A binder at this site on an HNH domain-containing protein from Acidobacteriota had to cover leucine, alanine and tryptophan side chains on two helices, accommodate the charges among them, and meet the polar backbone of a neighbouring loop and strand. The binder was a 118-residue nanobody, numbered sequentially here rather than by an antibody scheme. All structures and binding outcomes below were computed, not measured.

Target: MPYKDAETQKAYLRAYDREYYKKNRERLLEKQKEKNKRYLEKVGAWLNELKKGLSCSRCSESHPATLQFHHRDPNEKEFSVSMFRRGKYSKERILAEIAKCEVICANCHAKEHWGYLYE

Starting nanobody: QVQLQESGGGLVQPGGSLRLSCIASGRTSSIVFSGWFRQVPGKERTFVSGIIEKDGDTYYVNSVKGRFTISRDRAKNTVYLQMNSLKPEDTAVYYCAALTSSSGSAYWGQGTQVTVSS

Co-folded model of the target and the binder:
């Protein structure tokens, strides 16, 4: 819509520019959220495939659902195992952290924890 | 159940090249991941490069991308690290590591010294 004076036209153009940048920023933020989600899904699938090649260090259990990574030395930990799927760490950093870990199934871990607490 | 032996370290001038080798013996068919780590005295061991045996996918820390290349020769049970355009900050003891399906922890070699100095 045309405006009669330069001051009103300038105000209109400034408002138009603000809305344009706002919409563009929202669109870019939404694209970044989707990119992050896809990355985490890719890392999760990759970690699932890696775990299929592993087995418990204490028994014959090998199902990926039961296998857990546990740091051998807490002083060597850079980030927690829970962050492998959530922290947006690179696959390189996850592999380096896995090298510090022992692979133990949930049953063996629970038995060890019971022994620590009650024996 | 896996033994690892590194070789190929040495003294080299900046901009030079070295090729590290890691020969695996024992139950090598159980290896899931092979990699190279390095350690400077007084600091913790850090990741350099790795290869997943199943699909051959390779991984590199950002500081070595484009300069270092990991590769493998399955017939010889050997993993290589070709190190080009070497810098003084690459000076470290380089360790080979292997994660096996049955071990629960990584196996490590004895280390080989790489020194980049003029």
């Amino acid at each position: 819509m045309p405006y009669k004076d330069a001051e009103t036209q300038k105000a209109y153009l400034r408002a138009y520019d603000r809305e344009y940048y706002k919409k563009n920023r929202e669109r870019l933020l939404e694209k970044q959220k989707e990119k992050n989600k896809r990355y985490l899904e890719k890392v999760g699938a990759w970690l699932n495939e890696l775990k299929k090649g592993l087995s418990c260090s204490r028994c014959s259990e090998s199902h990926p659902a039961t296998l857990q990574f546990h740091h051998r030395d807490p002083n060597e930990k850079e980030f927690s195992v829970s962050m492998f799927r959530r922290g947006k760490y690179s696959k390189e950093r996850i592999l380096a952290e896995i090298a510090k870990c022992e692979v133990i199934c949930a049953n063996c871990h629970a038995k060890e924890h019971w022994g620590y607490l009650y024996e | 159940q896996v033994q690892l032996q590194e070789s190929g370290g040495g003294l080299v001038q900046p901009g030079g090249s070295l090729r590290l080798s890691c020969i695996a013996s024992g139950r090598t068919s159980s290896i899931v991941f092979s990699g190279w780590f390095r350690q400077v005295p007084g600091k913790e061991r850090t990741f350099v490069s790795g290869i997943i045996e199943k699909d051959g996918d390779t991984y590199y820390v950002n500081s070595v991308k484009g300069r270092f290349t990991i590769s493998r020769d399955r017939a010889k049970n050997t993993v290589y690290l070709q190190m080009n355009s070497l810098k003084p900050e690459d000076t470290a003891v380089y360790y080979c590591a292997a994660l096996t399906s049955s071990s629960g922890s990584a196996y490590w070699g004895q280390g080989t010294q790489v020194t980049v100095s003029s």

In the starting model, CDR1 lay against the target's Gly53, Leu54 and Leu95, and CDR2 reached its Trp46, Glu49 and Lys91 to Leu95 stretch. The framework's Phe37 and Phe47 covered the target's helix around Ala96, while CDR3 made backbone hydrogen bonds to the target's Ser55 and Val103.

For the Y59H+S101N variant, we'd expect binding to be far weaker than the starting design's. The binder's Tyr59 had hydrogen-bonded to the target's Trp46 and packed against Lys91, Glu92 and Leu95, while Ser101 of CDR3 held the target's Ser55. Histidine may have been too short to replace that tyrosine, but with no reliable pose the two edits could not be separated.

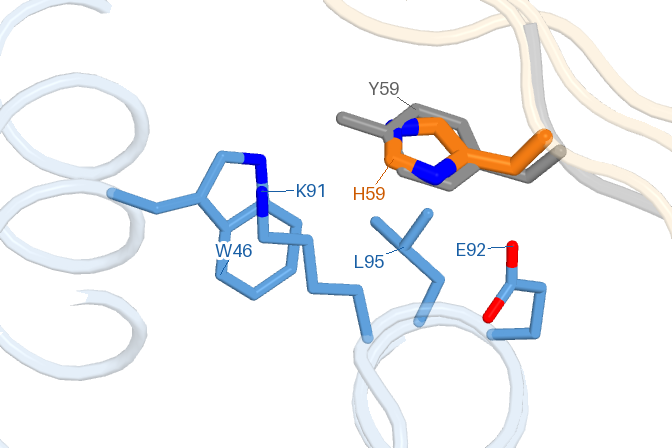
Y59H near the target's Trp46, Lys91, Glu92 and Leu95, with the old side chain gray, the new one orange and target residues blue. Each close-up shows one of several predicted models, with close polar atoms joined by dashes; the text goes by what most predictions agree on, which may be fewer bonds.

With I52V+S101W, predicted affinity fell sharply. The binder's Ile52 had rested on the target's Trp46, and valine offered one carbon fewer. Tryptophan, meanwhile, put a bulky ring where a serine had fitted closely against the target's loop. Either could have hurt, and the complex could not be modelled with confidence.

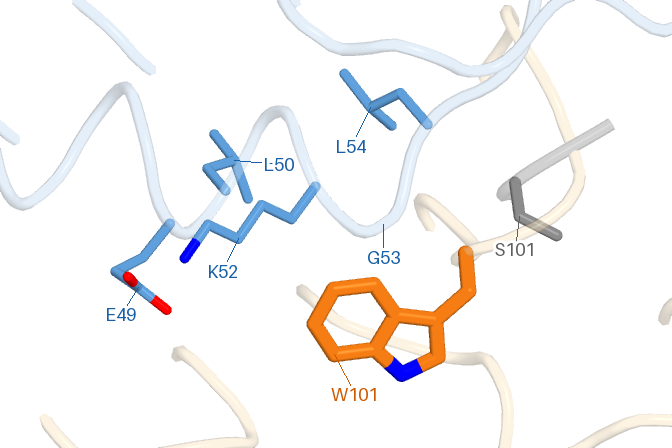
S101W with the target's Glu49, Leu50, Lys52, Gly53 and Leu54.

Swapping in S29F+S105R gave a stronger predicted binder, and this became the best design so far. Position 29 in CDR1 made no lasting target contact as either residue. In CDR3, Ser105 had only grazed the target's Arg72 and Cys101, and the new arginine sat near Arg72, a pairing of like charges. These contacts did not explain the gain.

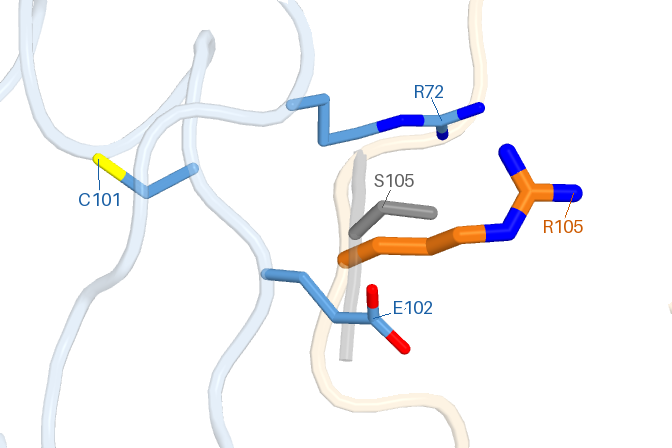
S105R with the target's Arg72, Cys101 and Glu102.

Against the target, I52Y+G104D made for a much worse binder in the prediction, with no dependable pose. The binder's Gly104 had shared a backbone hydrogen bond with the target's Val103, a close approach that may have left little room for aspartate. Tyrosine also enlarged the CDR2 side chain facing the target's Trp46.

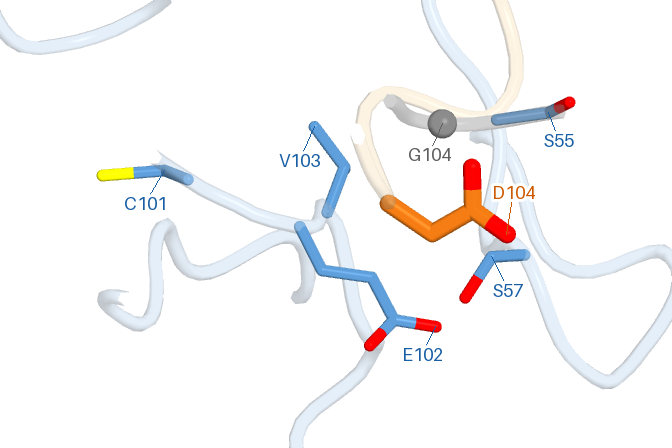
G104D laid onto the earlier design's pose, with the target's Ser55, Ser57, Cys101, Glu102 and Val103.

Variant K54N+G104I had a computed affinity far below that of the best design so far. The binder's Lys54 had formed a salt bridge with the target's Glu49, which the shorter, neutral asparagine gave up. Ile104 leaned on the target's Glu102, but the backbone bond to Val103 was gone. A bond gained between the binder's Tyr60 backbone and the target's Glu92 apparently could not compensate.

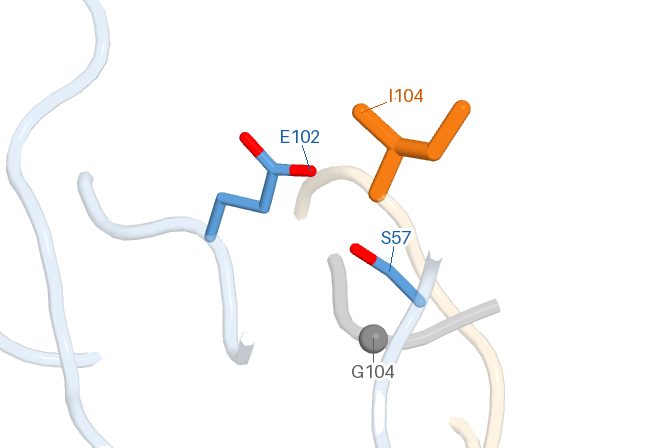
G104I with the target's Ser57 and Glu102, the old binder laid onto the new pose.

Predicted binding after G104D+R105D was greatly reduced, and the pose was unresolved. Aspartate at binder position 105 might have complemented the target's Arg72, but the pair also brought two negative charges near its Glu102 and removed the glycine that bonded to Val103. Repulsion and crowding were both plausible causes.

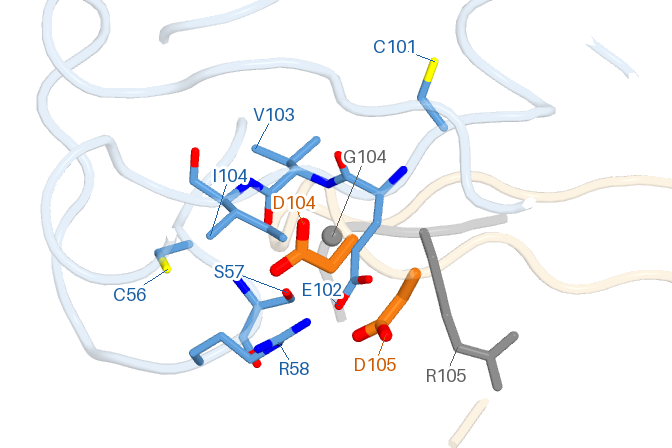
G104D+R105D laid onto the earlier design's pose, with the target's Ser57, Arg58, Glu102 and Val103.

For V32T+L99Y, we'd expect weaker binding than for the best design so far. In CDR1, the more polar Thr32 kept valine's contact with the target's Gly53 but lost Leu54. In CDR3, Tyr99 retained leucine's contact with the target's Leu54, added Ile98, Ala99 and Val103, and hydrogen-bonded to the Cys101 backbone. The binder's Ser101 also met Leu54. These added contacts did not account for the decline, which may have reflected poorer nonpolar cover at position 32 or the cost of burying a tyrosine.

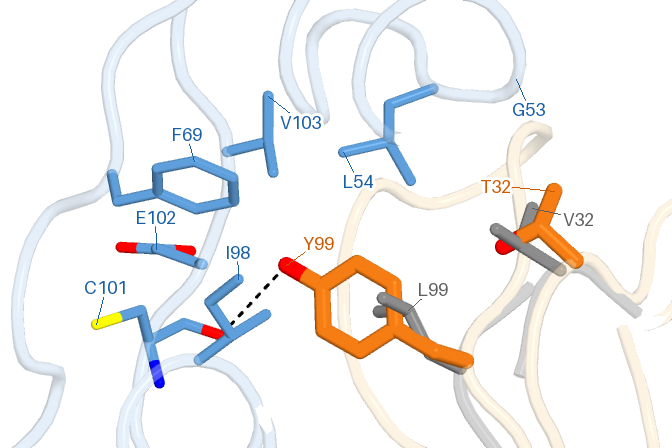
V32T+L99Y with the target's Gly53, Leu54, Ile98, Cys101 and Val103.

With I52Y+S101N, affinity would probably drop steeply. Both edits had appeared before with other partners, and again no trustworthy pose emerged. The binder's fit against the target's Trp46 and its hydrogen bonding to Ser55 were both at stake, so neither larger side chain could be blamed alone.

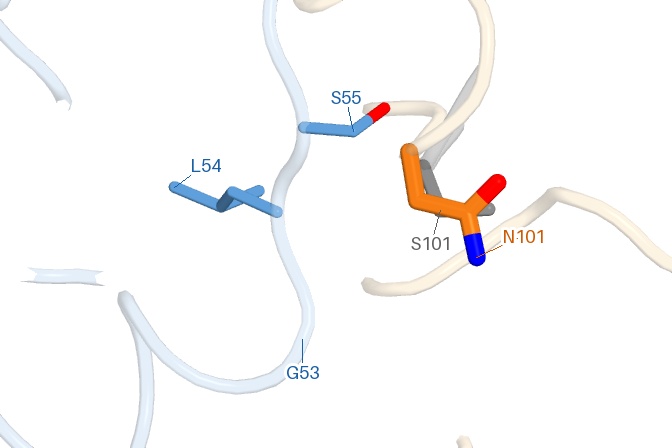
S101N with the target's Gly53, Leu54 and Ser55.

Swapping in G104A+R105Q left a weaker predicted binder. Gln105 packed against the target's Arg72 without the like-charge pairing, but Ala104 lost the backbone bond to the target's Val103 and only brushed Ser57 and Glu102. The decline was milder than in the earlier variants at binder position 104, suggesting that a methyl group intruded less, although the arginine's removal could also have contributed.

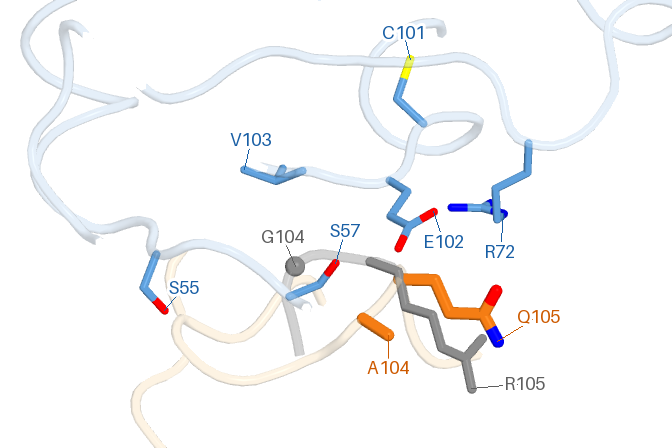
G104A+R105Q with the target's Ser55, Ser57, Arg72, Glu102 and Val103.

V32R+L99V made for a far poorer modelled binder, without a credible pose. The binder's Val32 and Leu99 had both packed against the target's Leu54. Arginine brought a long, charged side chain to that greasy spot while valine shortened its neighbour, so the pair plausibly uncovered the leucine from both sides.

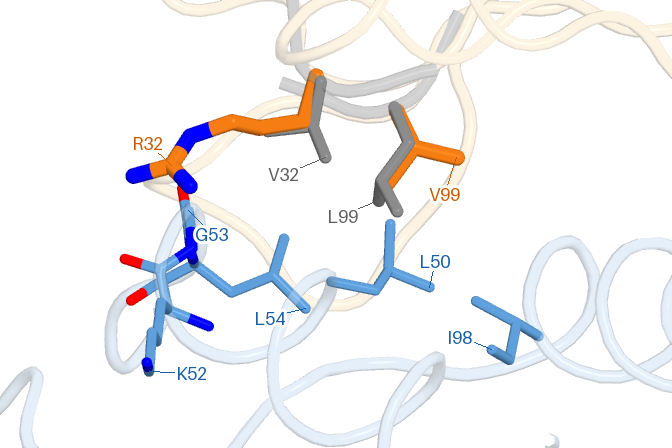
V32R+L99V laid onto the earlier design's pose, with the target's Leu50, Gly53, Leu54 and Ile98.

Variant I52F+S101Y showed a large decrease in computed affinity and could not be placed reliably. Phenylalanine kept binder position 52 nonpolar beside the target's Trp46, but changed its shape. Tyrosine kept a hydroxyl at position 101, but carried it much farther from the backbone that had bonded to the target's Ser55. Matching the chemistry without matching the size seemed insufficient.

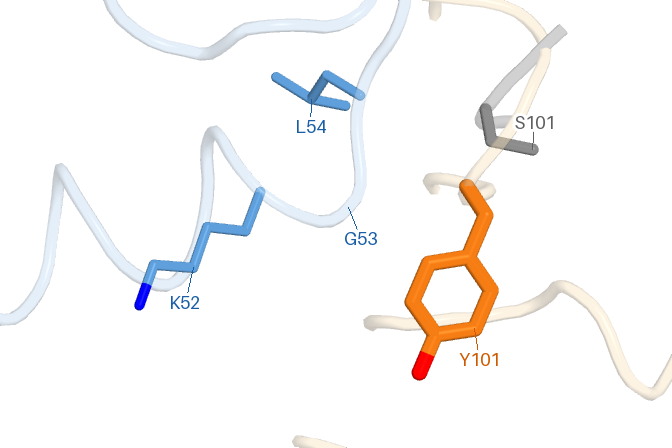
S101Y with the target's Lys52, Gly53 and Leu54.

Binding after F33W+G104Q was predicted to be much reduced. In CDR1, Trp33 kept phenylalanine's contact with the target's Leu95 and added Ala99, and the binder's Val32 reached the target's Leu50. Gln104, however, lay against the target's Ser57 and Glu102 without bonding to Val103. As with isoleucine, side-chain packing seemed a poor substitute for that backbone bond, though the tryptophan was not tested alone.

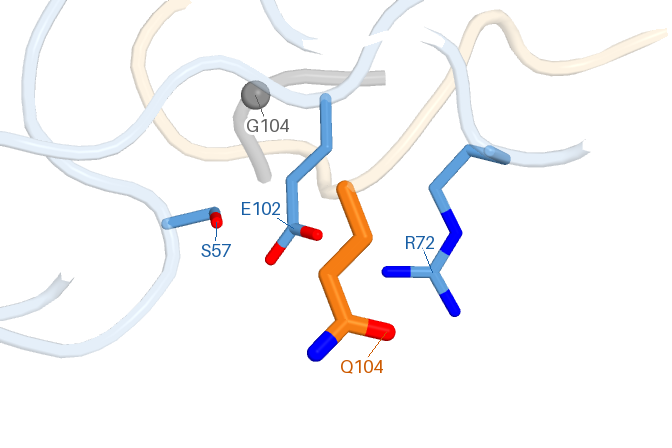
G104Q with the target's Ser57, Arg72 and Glu102, the old binder laid onto the new pose.

For F33Y+T100I, we'd expect stronger binding, and both edits joined S29F+S105R in the best design so far. The binder's Tyr33 still packed on the target's Leu95 and now hydrogen-bonded to its backbone, while Ile100, like the threonine, only skimmed Leu54. The binder's Val32 gained the target's Leu50, and Ser101 traded one of its two bonds to Ser55 for one to the Gly53 backbone. The tyrosine hydroxyl was an attractive explanation, but no variant isolated it.

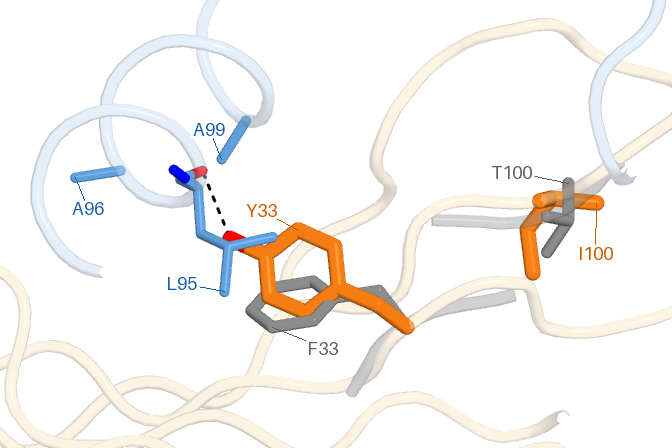
The F33Y+T100I variant near the target's Leu95, Ala96 and Ala99.

With Y33N+G104P, predicted affinity fell heavily and no convincing pose remained. Asparagine removed the binder's ring from the target's Leu95. Proline restricted the CDR3 backbone and had no amide hydrogen to donate, probably a poor match where glycine had paired with the target's Val103.

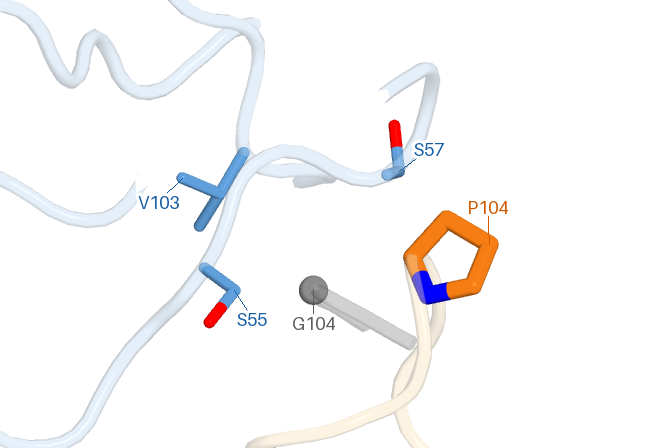
G104P laid onto the earlier design's pose, with the target's Ser55, Ser57 and Val103.

Swapping in S101I+S102Q gave a much weaker predicted binder. Ile101 kept the backbone pairing with the target's Ser55 and packed on Gly53 and Leu54, but lost serine's hydrogen bond to Gly53. Gln102 remained peripheral, like the serine before it, near the target's Cys56. The binder's Val32 also lost its packing on the target's Gly53, as did Tyr59 on Trp46, suggesting that added bulk in CDR3 had shifted the wider interface.

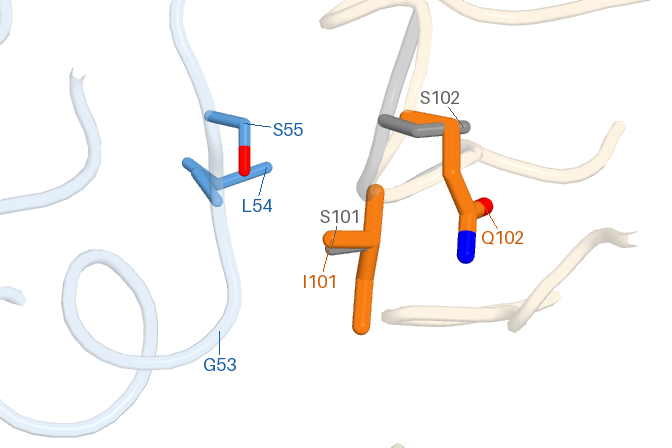
S101I+S102Q with the target's Gly53, Leu54 and Ser55.

Against the target, F29L+S103E made for an essentially unchanged binder in the prediction, and neither edit was kept. Binder position 29 still had no persistent contact, and Glu103 only grazed the target's Ser57, as serine had. Both side chains probably faced enough solvent to tolerate the change.

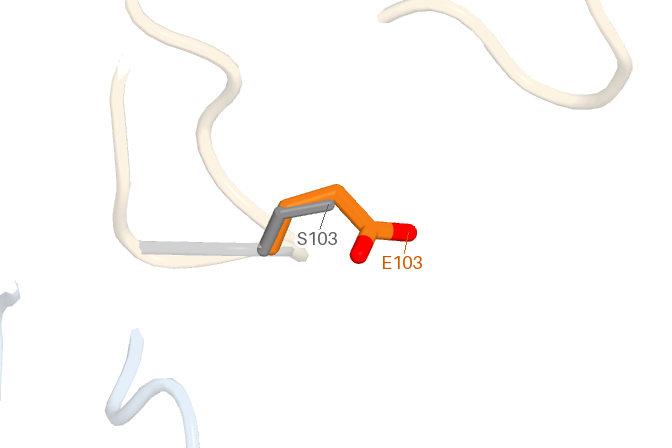
S103E, with no target residue close enough to be drawn.

Variant S101Y+G104F had a far lower computed affinity than the best design so far, and its pose was uncertain. Aromatic rings replaced both small CDR3 residues that had hydrogen-bonded to the target's backbone, at Gly53 and Ser55 on one side and Val103 on the other. They probably prevented that close approach.

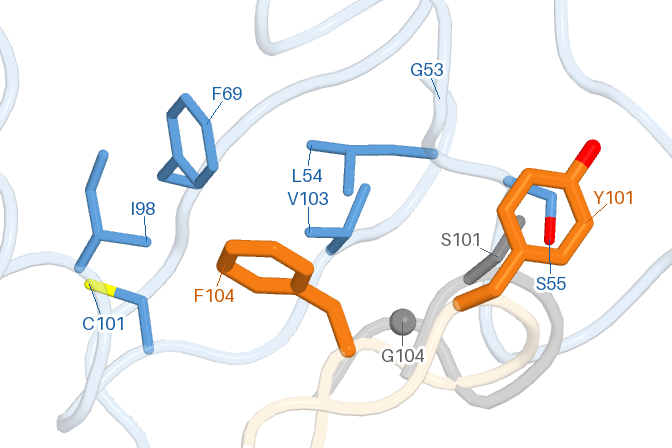
S101Y+G104F with the target's Gly53, Leu54, Ser55, Cys101 and Val103.

The best design overall carried S29F+F33Y+T100I+S105R. It was predicted to bind far better than the start, with a confidently modelled interface.

Final nanobody: QVQLQESGGGLVQPGGSLRLSCIASGRTFSIVYSGWFRQVPGKERTFVSGIIEKDGDTYYVNSVKGRFTISRDRAKNTVYLQMNSLKPEDTAVYYCAALISSSGRAYWGQGTQVTVSS

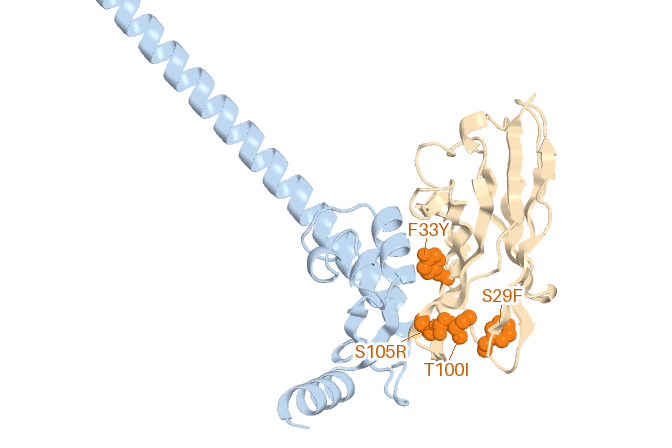
The final complex, with the target pale blue, the binder pale orange and the side chains that differ from the start as orange spheres.

The predictions favored a CDR3 that could lie close to the target's backbone, with Ser101 against Gly53 and Ser55, and Gly104 against Val103. Every variant replacing either binder residue fared worse, although each carried a second edit. They also favored nonpolar cover, with the binder's Val32 and Leu99 on the target's Leu54, and its Ile52 on Trp46 and Leu50. The evidence for that isoleucine was weaker, since it only ever changed alongside position 101 or 104.

On the helices, the favored binder used Tyr33 to pack on Leu95 and bond to its backbone, Tyr59 to bridge Trp46 and the Lys91 to Leu95 stretch, and Lys54 to pair with Glu49. Its untested Phe37, Phe47, Ala106 and Trp108 covered the target's Glu92, Ala96 and Ala99. Its Arg105 packed against the target's Arg72 and Glu102 despite the nearby like charge, while positions 29 and 103 appeared permissive. What the predictions suggested avoiding was extra bulk at binder positions 101 and 104, polar or charged replacements over the target's Leu54, and added packing bought at the expense of backbone hydrogen bonds.